Designing a minibinder against a Bacillota NTP pyrophosphohydrolase

How does a small protein hold on to a surface crowded with glutamates and broken up by hydrophobic patches? Charged groups are costly to pull out of water, while nonpolar ones benefit from being covered, and a binder has to accommodate both. That is the problem at this site on an NTP pyrophosphohydrolase from Bacillota, a member of a group that includes oxidative damage repair enzymes.

Target sequence: MKSFGERNYDLNYWKRTGAYAVIQNDHRQFLCVEDIDGNLFLVGGGVEEKESPELALLRESIEETGHEIQIVEVIGKAERHWVSEKYPKDSQHNIGILYVCELLEKVAEPIEKETMRWVEFNYLEKHLFHEHHLYLIKQYLNIA

Starting binder: GAQEKIAEYERMNAEADKYGAERNEEALKDLKVAVLEHFRTVSKALIAAEGGDPDEIADLKRMRAILKETLVKILLNLMAIRGPKPRRH

A model of the two together, with the target as the first chain:
Amino acid sequence: MKSFGERNYDLNYWKRTGAYAVIQNDHRQFLCVEDIDGNLFLVGGGVEEKESPELALLRESIEETGHEIQIVEVIGKAERHWVSEKYPKDSQHNIGILYVCELLEKVAEPIEKETMRWVEFNYLEKHLFHEHHLYLIKQYLNIA
Amino acid sequence: GAQEKIAEYERMNAEADKYGAERNEEALKDLKVAVLEHFRTVSKALIAAEGGDPDEIADLKRMRAILKETLVKILLNLMAIRGPKPRRH
């Protein structure tokens, strides 16, 4: 599993496994969500207790976009160690599981206050928050 | 059969209302996982049934609609109990 960053052993250790969707449209744009601070993420989030990663991704898509998704295949796993400004006492260990997905019909209004955006690859490459997610997308696209 | 599953999913829908009114977070979390799994299973079955028996498709659509409504209720009830989830990006 590809790993980015280093654990800070002076801080509290905090581990999170998340499931994320890579969705492209017919124009080779990628579906993302943008938070209130302007940070760009893939659709997805943390796997909760008793959930499989696949169930977590279905739930997150409904919460964030209101859409059902169809998982087509798994891309892979990668991890990142980092310290956020919001939680400066935590050395965060994010494990990301990425899936190729298709966006299906809207089934509800989104519950989360994030903005859906379709972005070109160049924008994604510059702005996607998590480098370990970008790594997996580039591997899937066969880009150095 | 289909009618037994529809009755089961209607009971789960009623349970979501009950547990929501009780603010029973643990029961809602357990119900969430069960409903998510059924919703995924029925959605896959509906895709696989495309172009086939229209009665089977109608039953699957009804099952999916109940499960969708139930899932949305559960997620809204959990948000009302917990507050919005902090996103630890």

The 89-residue binder meets the target with helix 2, helix 3 and a C-terminal loop. Each trial makes one or two substitutions in the parent, meaning the best design so far. All structures and outcomes are computed, not measured, with each effect drawn from a comparison of modelled interfaces.

1. What happens when Phe39, in the binder's helix 2, changes to Asn? Prediction: the variant ranks lower, and the parent stays. Phe39 rests against target Leu58 and Glu68. Asn39 hydrogen-bonds to Glu68 but loses Leu58, and new salt bridges elsewhere do not compensate. A polar amide may be a poor neighbour for that leucine.

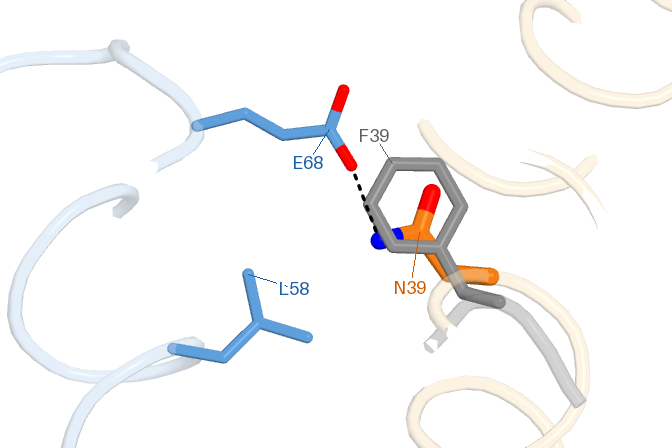
Phe39 to Asn near target Leu58 and Glu68, with the old side chain gray, the new one orange and target residues blue. The close-ups each come from a single predicted structure, whose polar contacts are dashed; a bond that most other predictions lack is treated as absent in the text.

2. How does Asp30 to Trp, also in helix 2, fare? Prediction: a loss, so Asp30 remains. Its salt bridge to target Lys50 gives way to simple packing, and binder Lys29 loses its bridge to target Glu49. Although a like-charge approach to Glu49 also disappears, the indole seems not to repay the lost charge pairing.

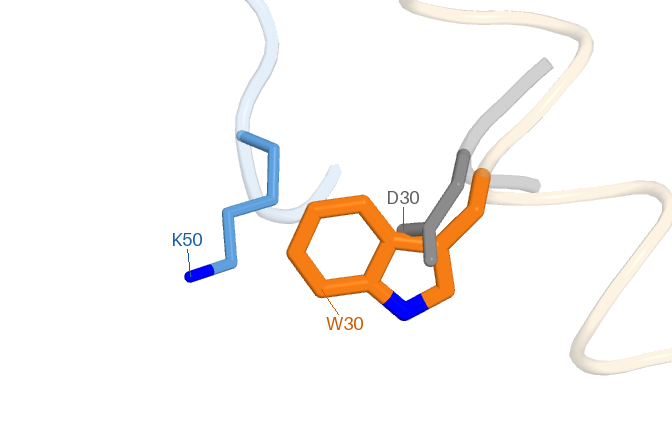
Asp30 to Trp beside target Lys50.

3. What does Lys68 to Tyr do in helix 3? Prediction: modelled affinity increases, and this variant becomes the parent. Lysine touches only target Val107, whereas tyrosine also reaches Ile62 and Ala108 and hydrogen-bonds to the Glu109 backbone. Binder His89 gains hydrogen bonds too. This largely nonpolar patch may prefer an uncharged side chain to lysine.

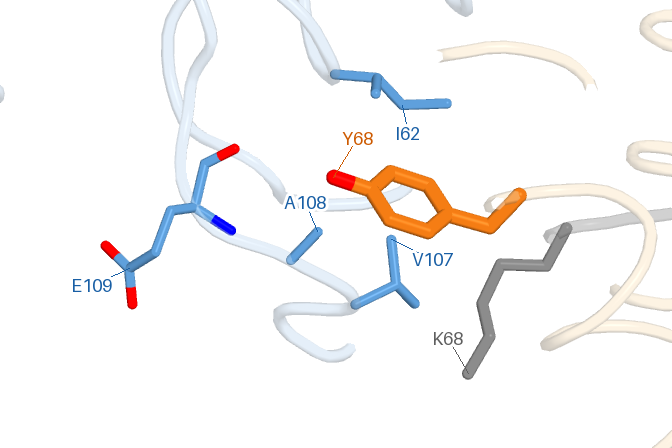
Lys68 to Tyr with target Ile62, Val107, Ala108 and Glu109.

4. In the terminal loop, what follows from Arg87 to Phe? Prediction: a gain, which is carried forward. Arginine forms salt bridges with target Glu60, Glu64 and Glu112. Phenylalanine instead nestles among target Trp82, Ser84, Tyr87 and Gln92, with a backbone hydrogen bond to Arg16. Meanwhile binder Arg88 switches partners to target Glu60 and Glu63. The loop plausibly benefits from placing a ring among aromatics while still offering the acids a positive charge.

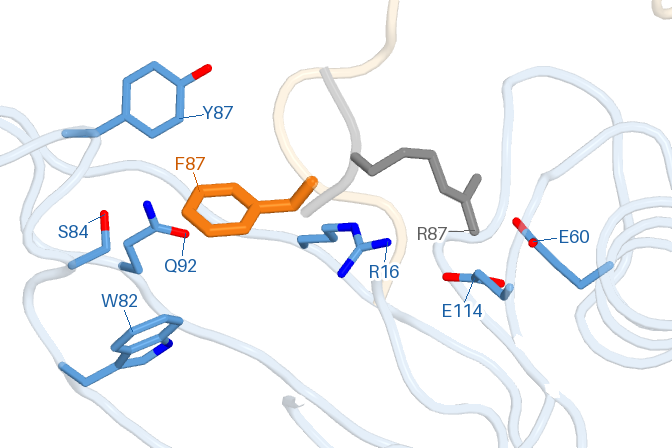
Arg87 to Phe with target Arg16, Glu60, Trp82, Ser84, Tyr87 and Gln92.

5. What is the effect of Leu36 to Val in helix 2? Prediction: the design is far less likely to bind, by the model, and is set aside. Leu36 lies against target Leu55, Leu58 and Arg59. The variant cannot be placed reliably, so its contacts are unknown. Valine is shorter and less favorable in helices, and either property could matter.

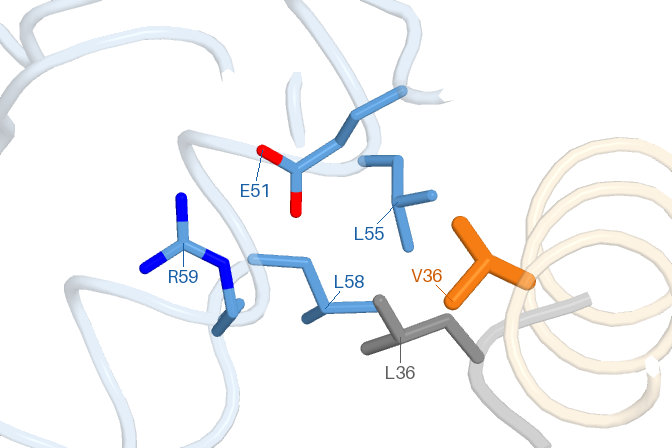
Leu36 to Val near target Glu51, Leu55, Leu58 and Arg59.

6. How does helix 3 respond to Leu75 to Phe? Prediction: a large loss, leaving the parent in place. Leucine fits against target Arg59, Glu63 and Ile111. The ring keeps Glu63 and Ile111 but loses Arg59, and binder Arg82 loses its salt bridge to target Glu48. A broad, flat side chain may be the wrong shape here.

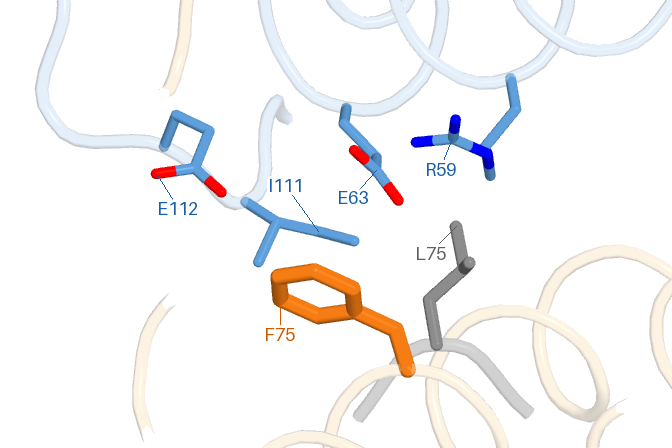
Leu75 to Phe with target Arg59, Glu63, Ile111 and Glu112.

7. What if Val33 to Leu in helix 2 accompanies Phe87 to Leu in the loop? Prediction: the pair ranks lower, and neither is kept. Leu33 adds target Glu51 to the existing Lys50 contact. Leu87 retains target Arg16 and Tyr87 but gives up Trp82, Ser84 and Gln92. Reduced loop packing is a plausible cause, though the two effects cannot be separated.

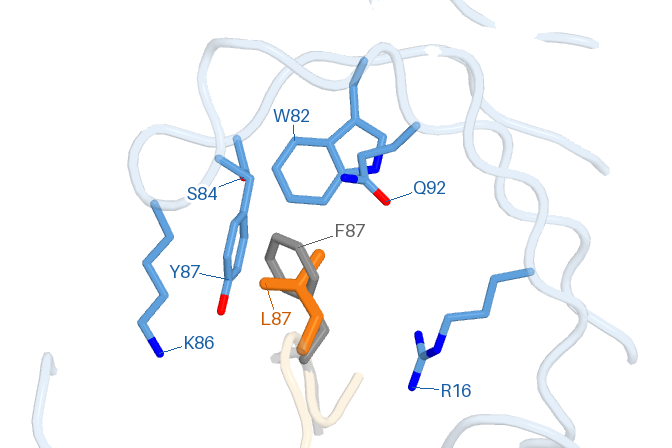
Phe87 to Leu among target Arg16, Trp82, Ser84, Tyr87 and Gln92.

8. Back in helix 3, what comes of Leu75 to Tyr? Prediction: computed affinity decreases sharply, so leucine stays. Where the parent packs against target Arg59, Glu63 and Ile111, the variant yields no trustworthy bound arrangement. Together with the phenylalanine result, this suggests that an aromatic ring fits poorly here.

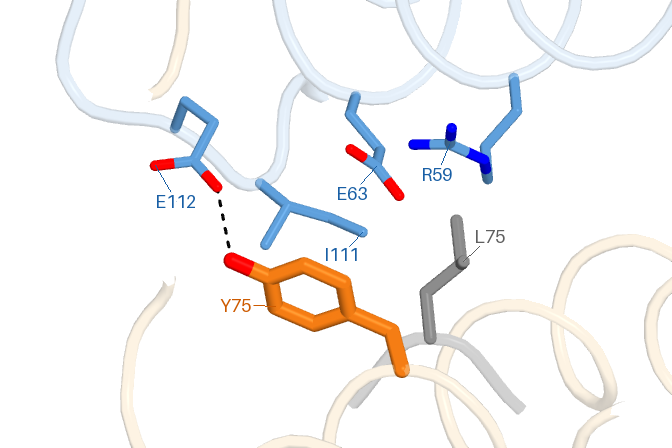
Leu75 to Tyr near target Arg59, Glu63, Ile111 and Glu112.

9. How do the adjacent substitutions Leu75 to Gly and Leu76 to Ile perform? Prediction: the design ranks far lower, and both are dropped. Neither new residue holds a consistent target contact, whereas Leu75 is well packed and Leu76 grazes target Ile111. Glycine removes the side chain and can loosen a helix, making it the likelier cause, but it is not tested alone.

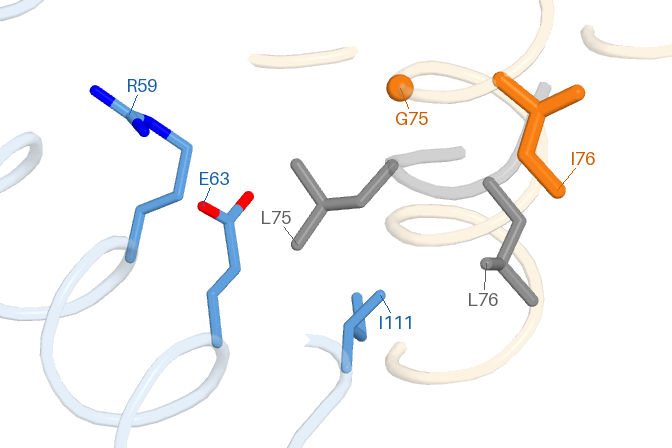
Leu75 to Gly and Leu76 to Ile with target Arg59, Glu63 and Ile111.

10. What does Leu36 to Lys do in helix 2? Prediction: a large loss, and the parent is unchanged. The model finds no dependable placement for this binder. Lysine would bring a positive charge close to target Leu55, Leu58 and the positive Arg59. With valine also ranking far lower, the position appears to need both leucine's reach and its nonpolar character.

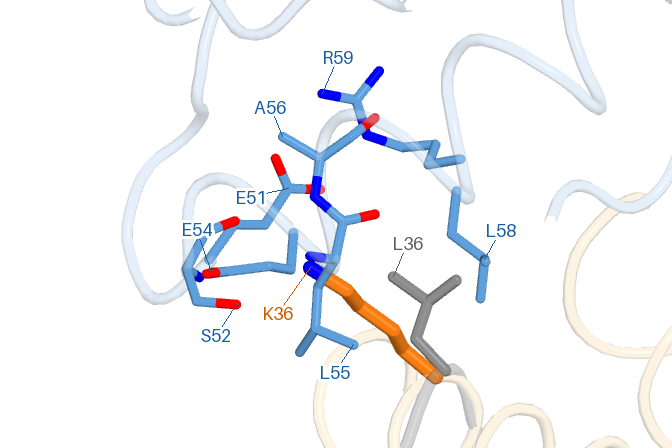
Leu36 to Lys, overlaid on the parent's pose, near target Leu55, Leu58 and Arg59.

11. And Arg64 to Tyr, in helix 3? Prediction: binding is much less likely, by the model, so Arg64 is retained. Arginine bridges to target Glu68 and Glu105 and leans on Val107. The variant's binding geometry is uncertain, but a neutral ring cannot form those salt bridges, which may explain the drop.

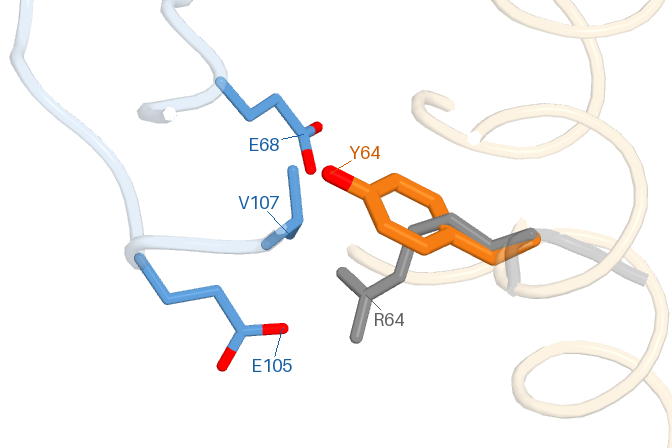
Arg64 to Tyr, overlaid on the parent's pose, with target Glu68, Glu105 and Val107.

12. What results from combining Phe39 to Ala in helix 2 with Met79 to Arg in helix 3? Prediction: a large gain, and both enter the parent. Ala39 gives up the ring's packing on target Leu58 and only brushes Glu68. Arg79 forms a salt bridge to target Glu112, which methionine scarcely reaches, and binder Leu76 settles against target Ile111. Less bulk could let the helices seat better, or the new charge could help; this trial cannot apportion the credit.

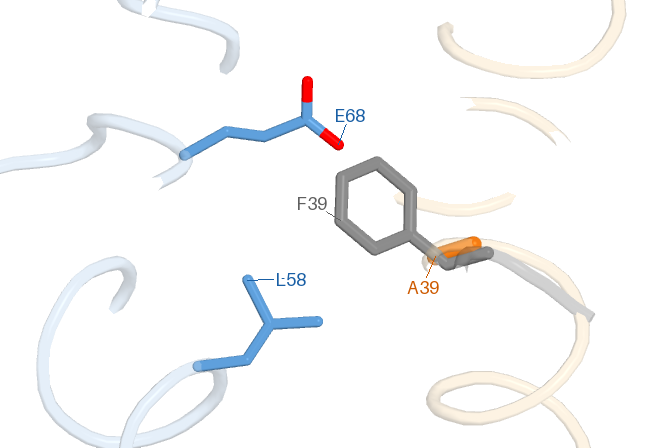
Phe39 to Ala beside target Leu58 and Glu68.

13. Where does Arg40 to Met in helix 2, with Pro86 to Tyr in the loop, leave the design? Prediction: about level, so the parent stays. Met40 extends the contact with target Leu55 to Glu54 and Leu58. Tyr86 keeps proline's contact with target Tyr87, adds Trp14 and hydrogen-bonds to Asp90 and Gln92. The contacts alone do not explain why these additions bring no gain.

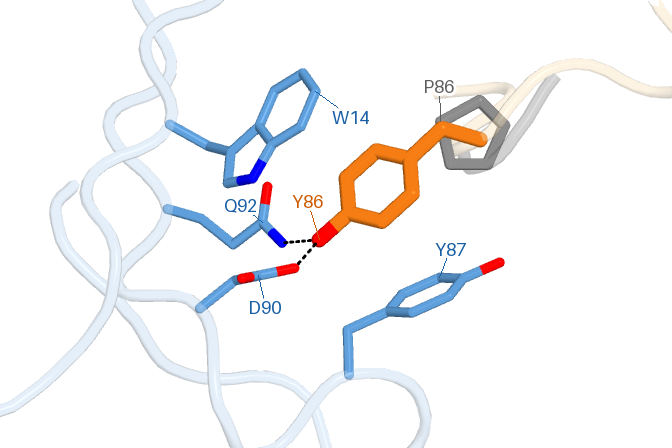
Pro86 to Tyr with target Trp14, Tyr87, Asp90 and Gln92.

14. What happens with Arg79 to Val in helix 3? Prediction: expected affinity is essentially unchanged, and Arg79 stays. Valine loses the salt bridge to target Glu112 and finds no lasting partner. That bridge therefore looks dispensable, hinting that the gain in trial 12 owes more to Ala39, or to removing methionine, than to the added charge.

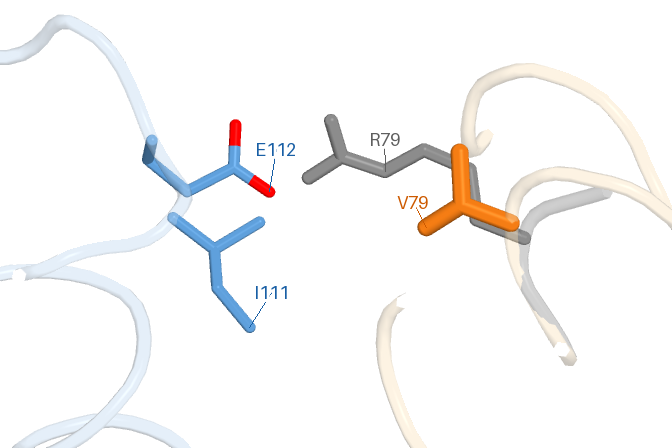
Arg79 to Val near target Ile111 and Glu112.

15. How does Tyr68 to Gln, in the same helix, compare? Prediction: it ranks about the same and is not adopted. In this parent, tyrosine touches target Ile62 and Val107 and hydrogen-bonds to Glu68. Glutamine preserves those interactions, suggesting that a neutral polar side chain can serve without a ring.

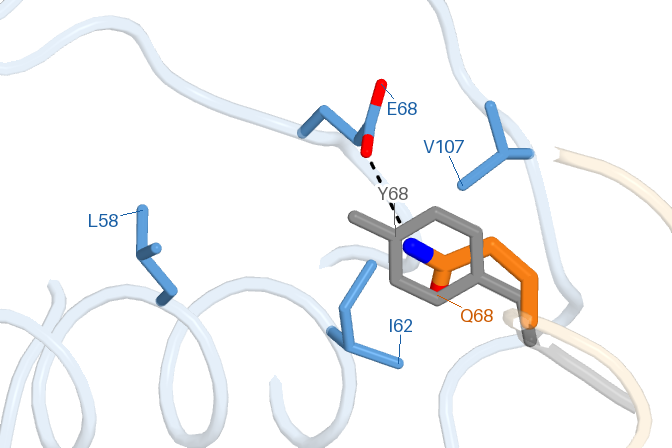
Tyr68 to Gln with target Leu58, Ile62, Glu68 and Val107.

16. What does Val33 to Met bring to helix 2? Prediction: no clear change, so valine remains. The longer side chain keeps target Lys50 and reaches Glu51, while binder Glu26 loses its salt bridge to Lys50. These changes may offset each other, or extra packing on this charged loop may be worth little.

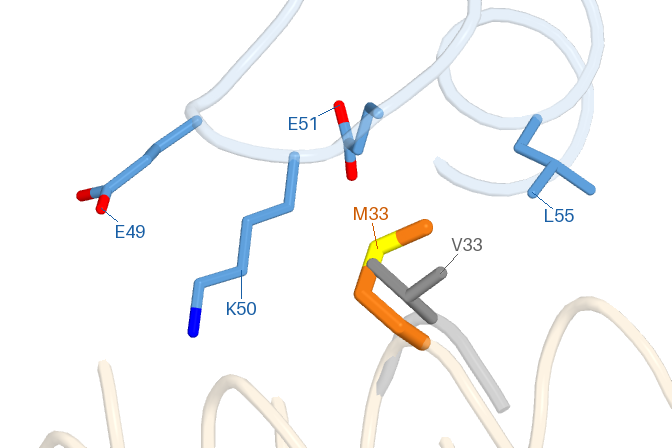
Val33 to Met near target Glu49, Lys50, Glu51 and Leu55.

17. How does the loop respond to Arg88 to Tyr? Prediction: the variant is about as likely to bind, by the model, and the parent stands. Salt bridges to target Glu60, Glu63, Glu64 and Glu112 give way to packing on a different patch, including target Phe41, Trp82, Tyr87 and Phe129. The loop apparently has alternative arrangements of similar value, one more electrostatic and one more aromatic.

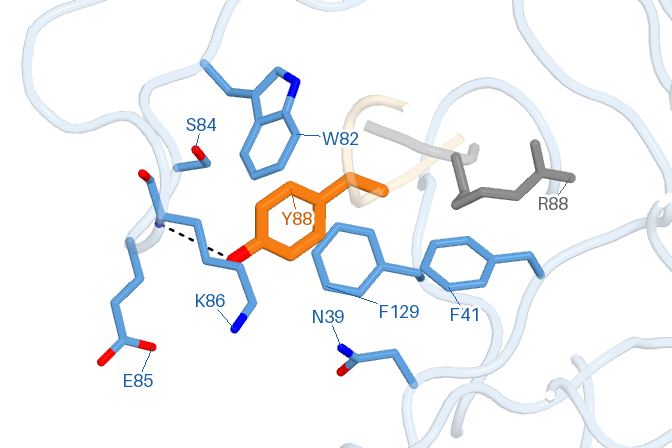
Arg88 to Tyr, with the old binder overlaid on the new pose, near target Phe41, Trp82, Ser84, Lys86 and Phe129.

18. What about Asp30 to Gln in helix 2 plus Tyr68 to Asn in helix 3? Prediction: the ranking holds steady, and neither is carried forward. Gln30 trades the salt bridge with target Lys50 for packing. Asn68 loses target Ile62 but keeps Val107 and the hydrogen bond to Glu68. The Asp30 bridge seems nonessential here, so the loss in trial 2 may also reflect tryptophan's bulk or the broken Lys29 bridge.

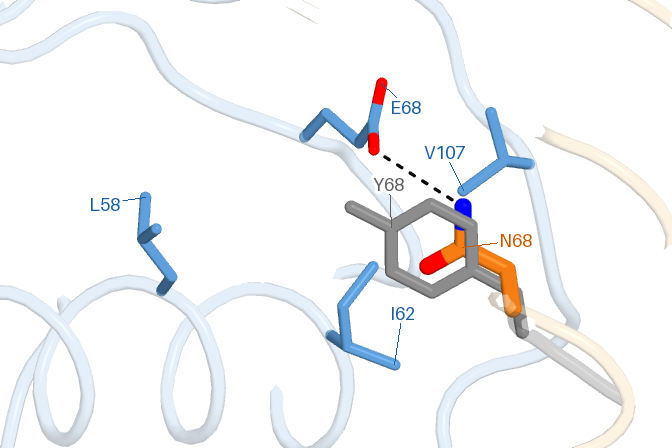
Tyr68 to Asn with target Leu58, Ile62, Glu68 and Val107.

19. How do Arg40 to Lys in helix 2 and Pro86 to Met in the loop fare together? Prediction: neither gain nor loss, and the parent is kept. Arg40 rests on target Leu55, while lysine only skims it and Glu54. Met86 touches target Tyr87 much as proline does. Contacts elsewhere come and go, and both positions appear tolerant, as in trial 13.

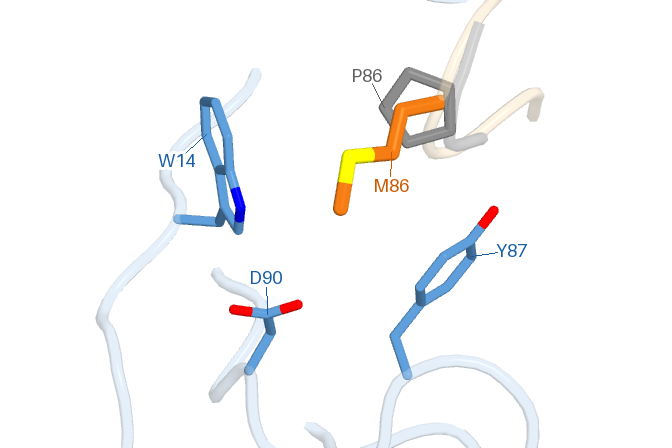
Pro86 to Met near target Trp14, Tyr87 and Asp90.

The best design overall comes from trial 12. It carries Phe39 to Ala, Lys68 to Tyr, Met79 to Arg and Arg87 to Phe, ranks far above the start, and has a confidently predicted interface.

Final binder: GAQEKIAEYERMNAEADKYGAERNEEALKDLKVAVLEHARTVSKALIAAEGGDPDEIADLKRMRAILYETLVKILLNLRAIRGPKPFRH

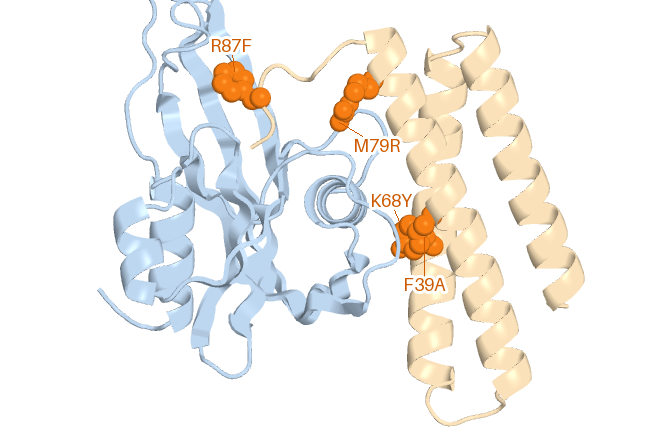
The final complex, with the target pale blue, the binder pale orange and side chains that differ from the start as orange spheres.

What does this target want from a binder? The predictions favor leucine at two helical anchors: position 36, against target Leu55, Leu58 and Arg59, and position 75, against target Arg59, Glu63 and Ile111. They also favor binder Arg64 facing target Glu68 and Glu105, and binder Phe87 beside target Trp82 and Tyr87. Binder position 68 suits an uncharged side chain that can hydrogen-bond. Alanine at 39 belongs to the best combination, although its own contribution is not isolated.

Binder positions 40, 79, 86 and 88 appear more forgiving, and additional contacts there need not raise predicted affinity. The predictions argue against Trp at 30, Asn at 39 and, most strongly, disturbing the anchors: a shorter or charged side chain at 36, tyrosine at 64, and an aromatic ring, or probably glycine, at 75.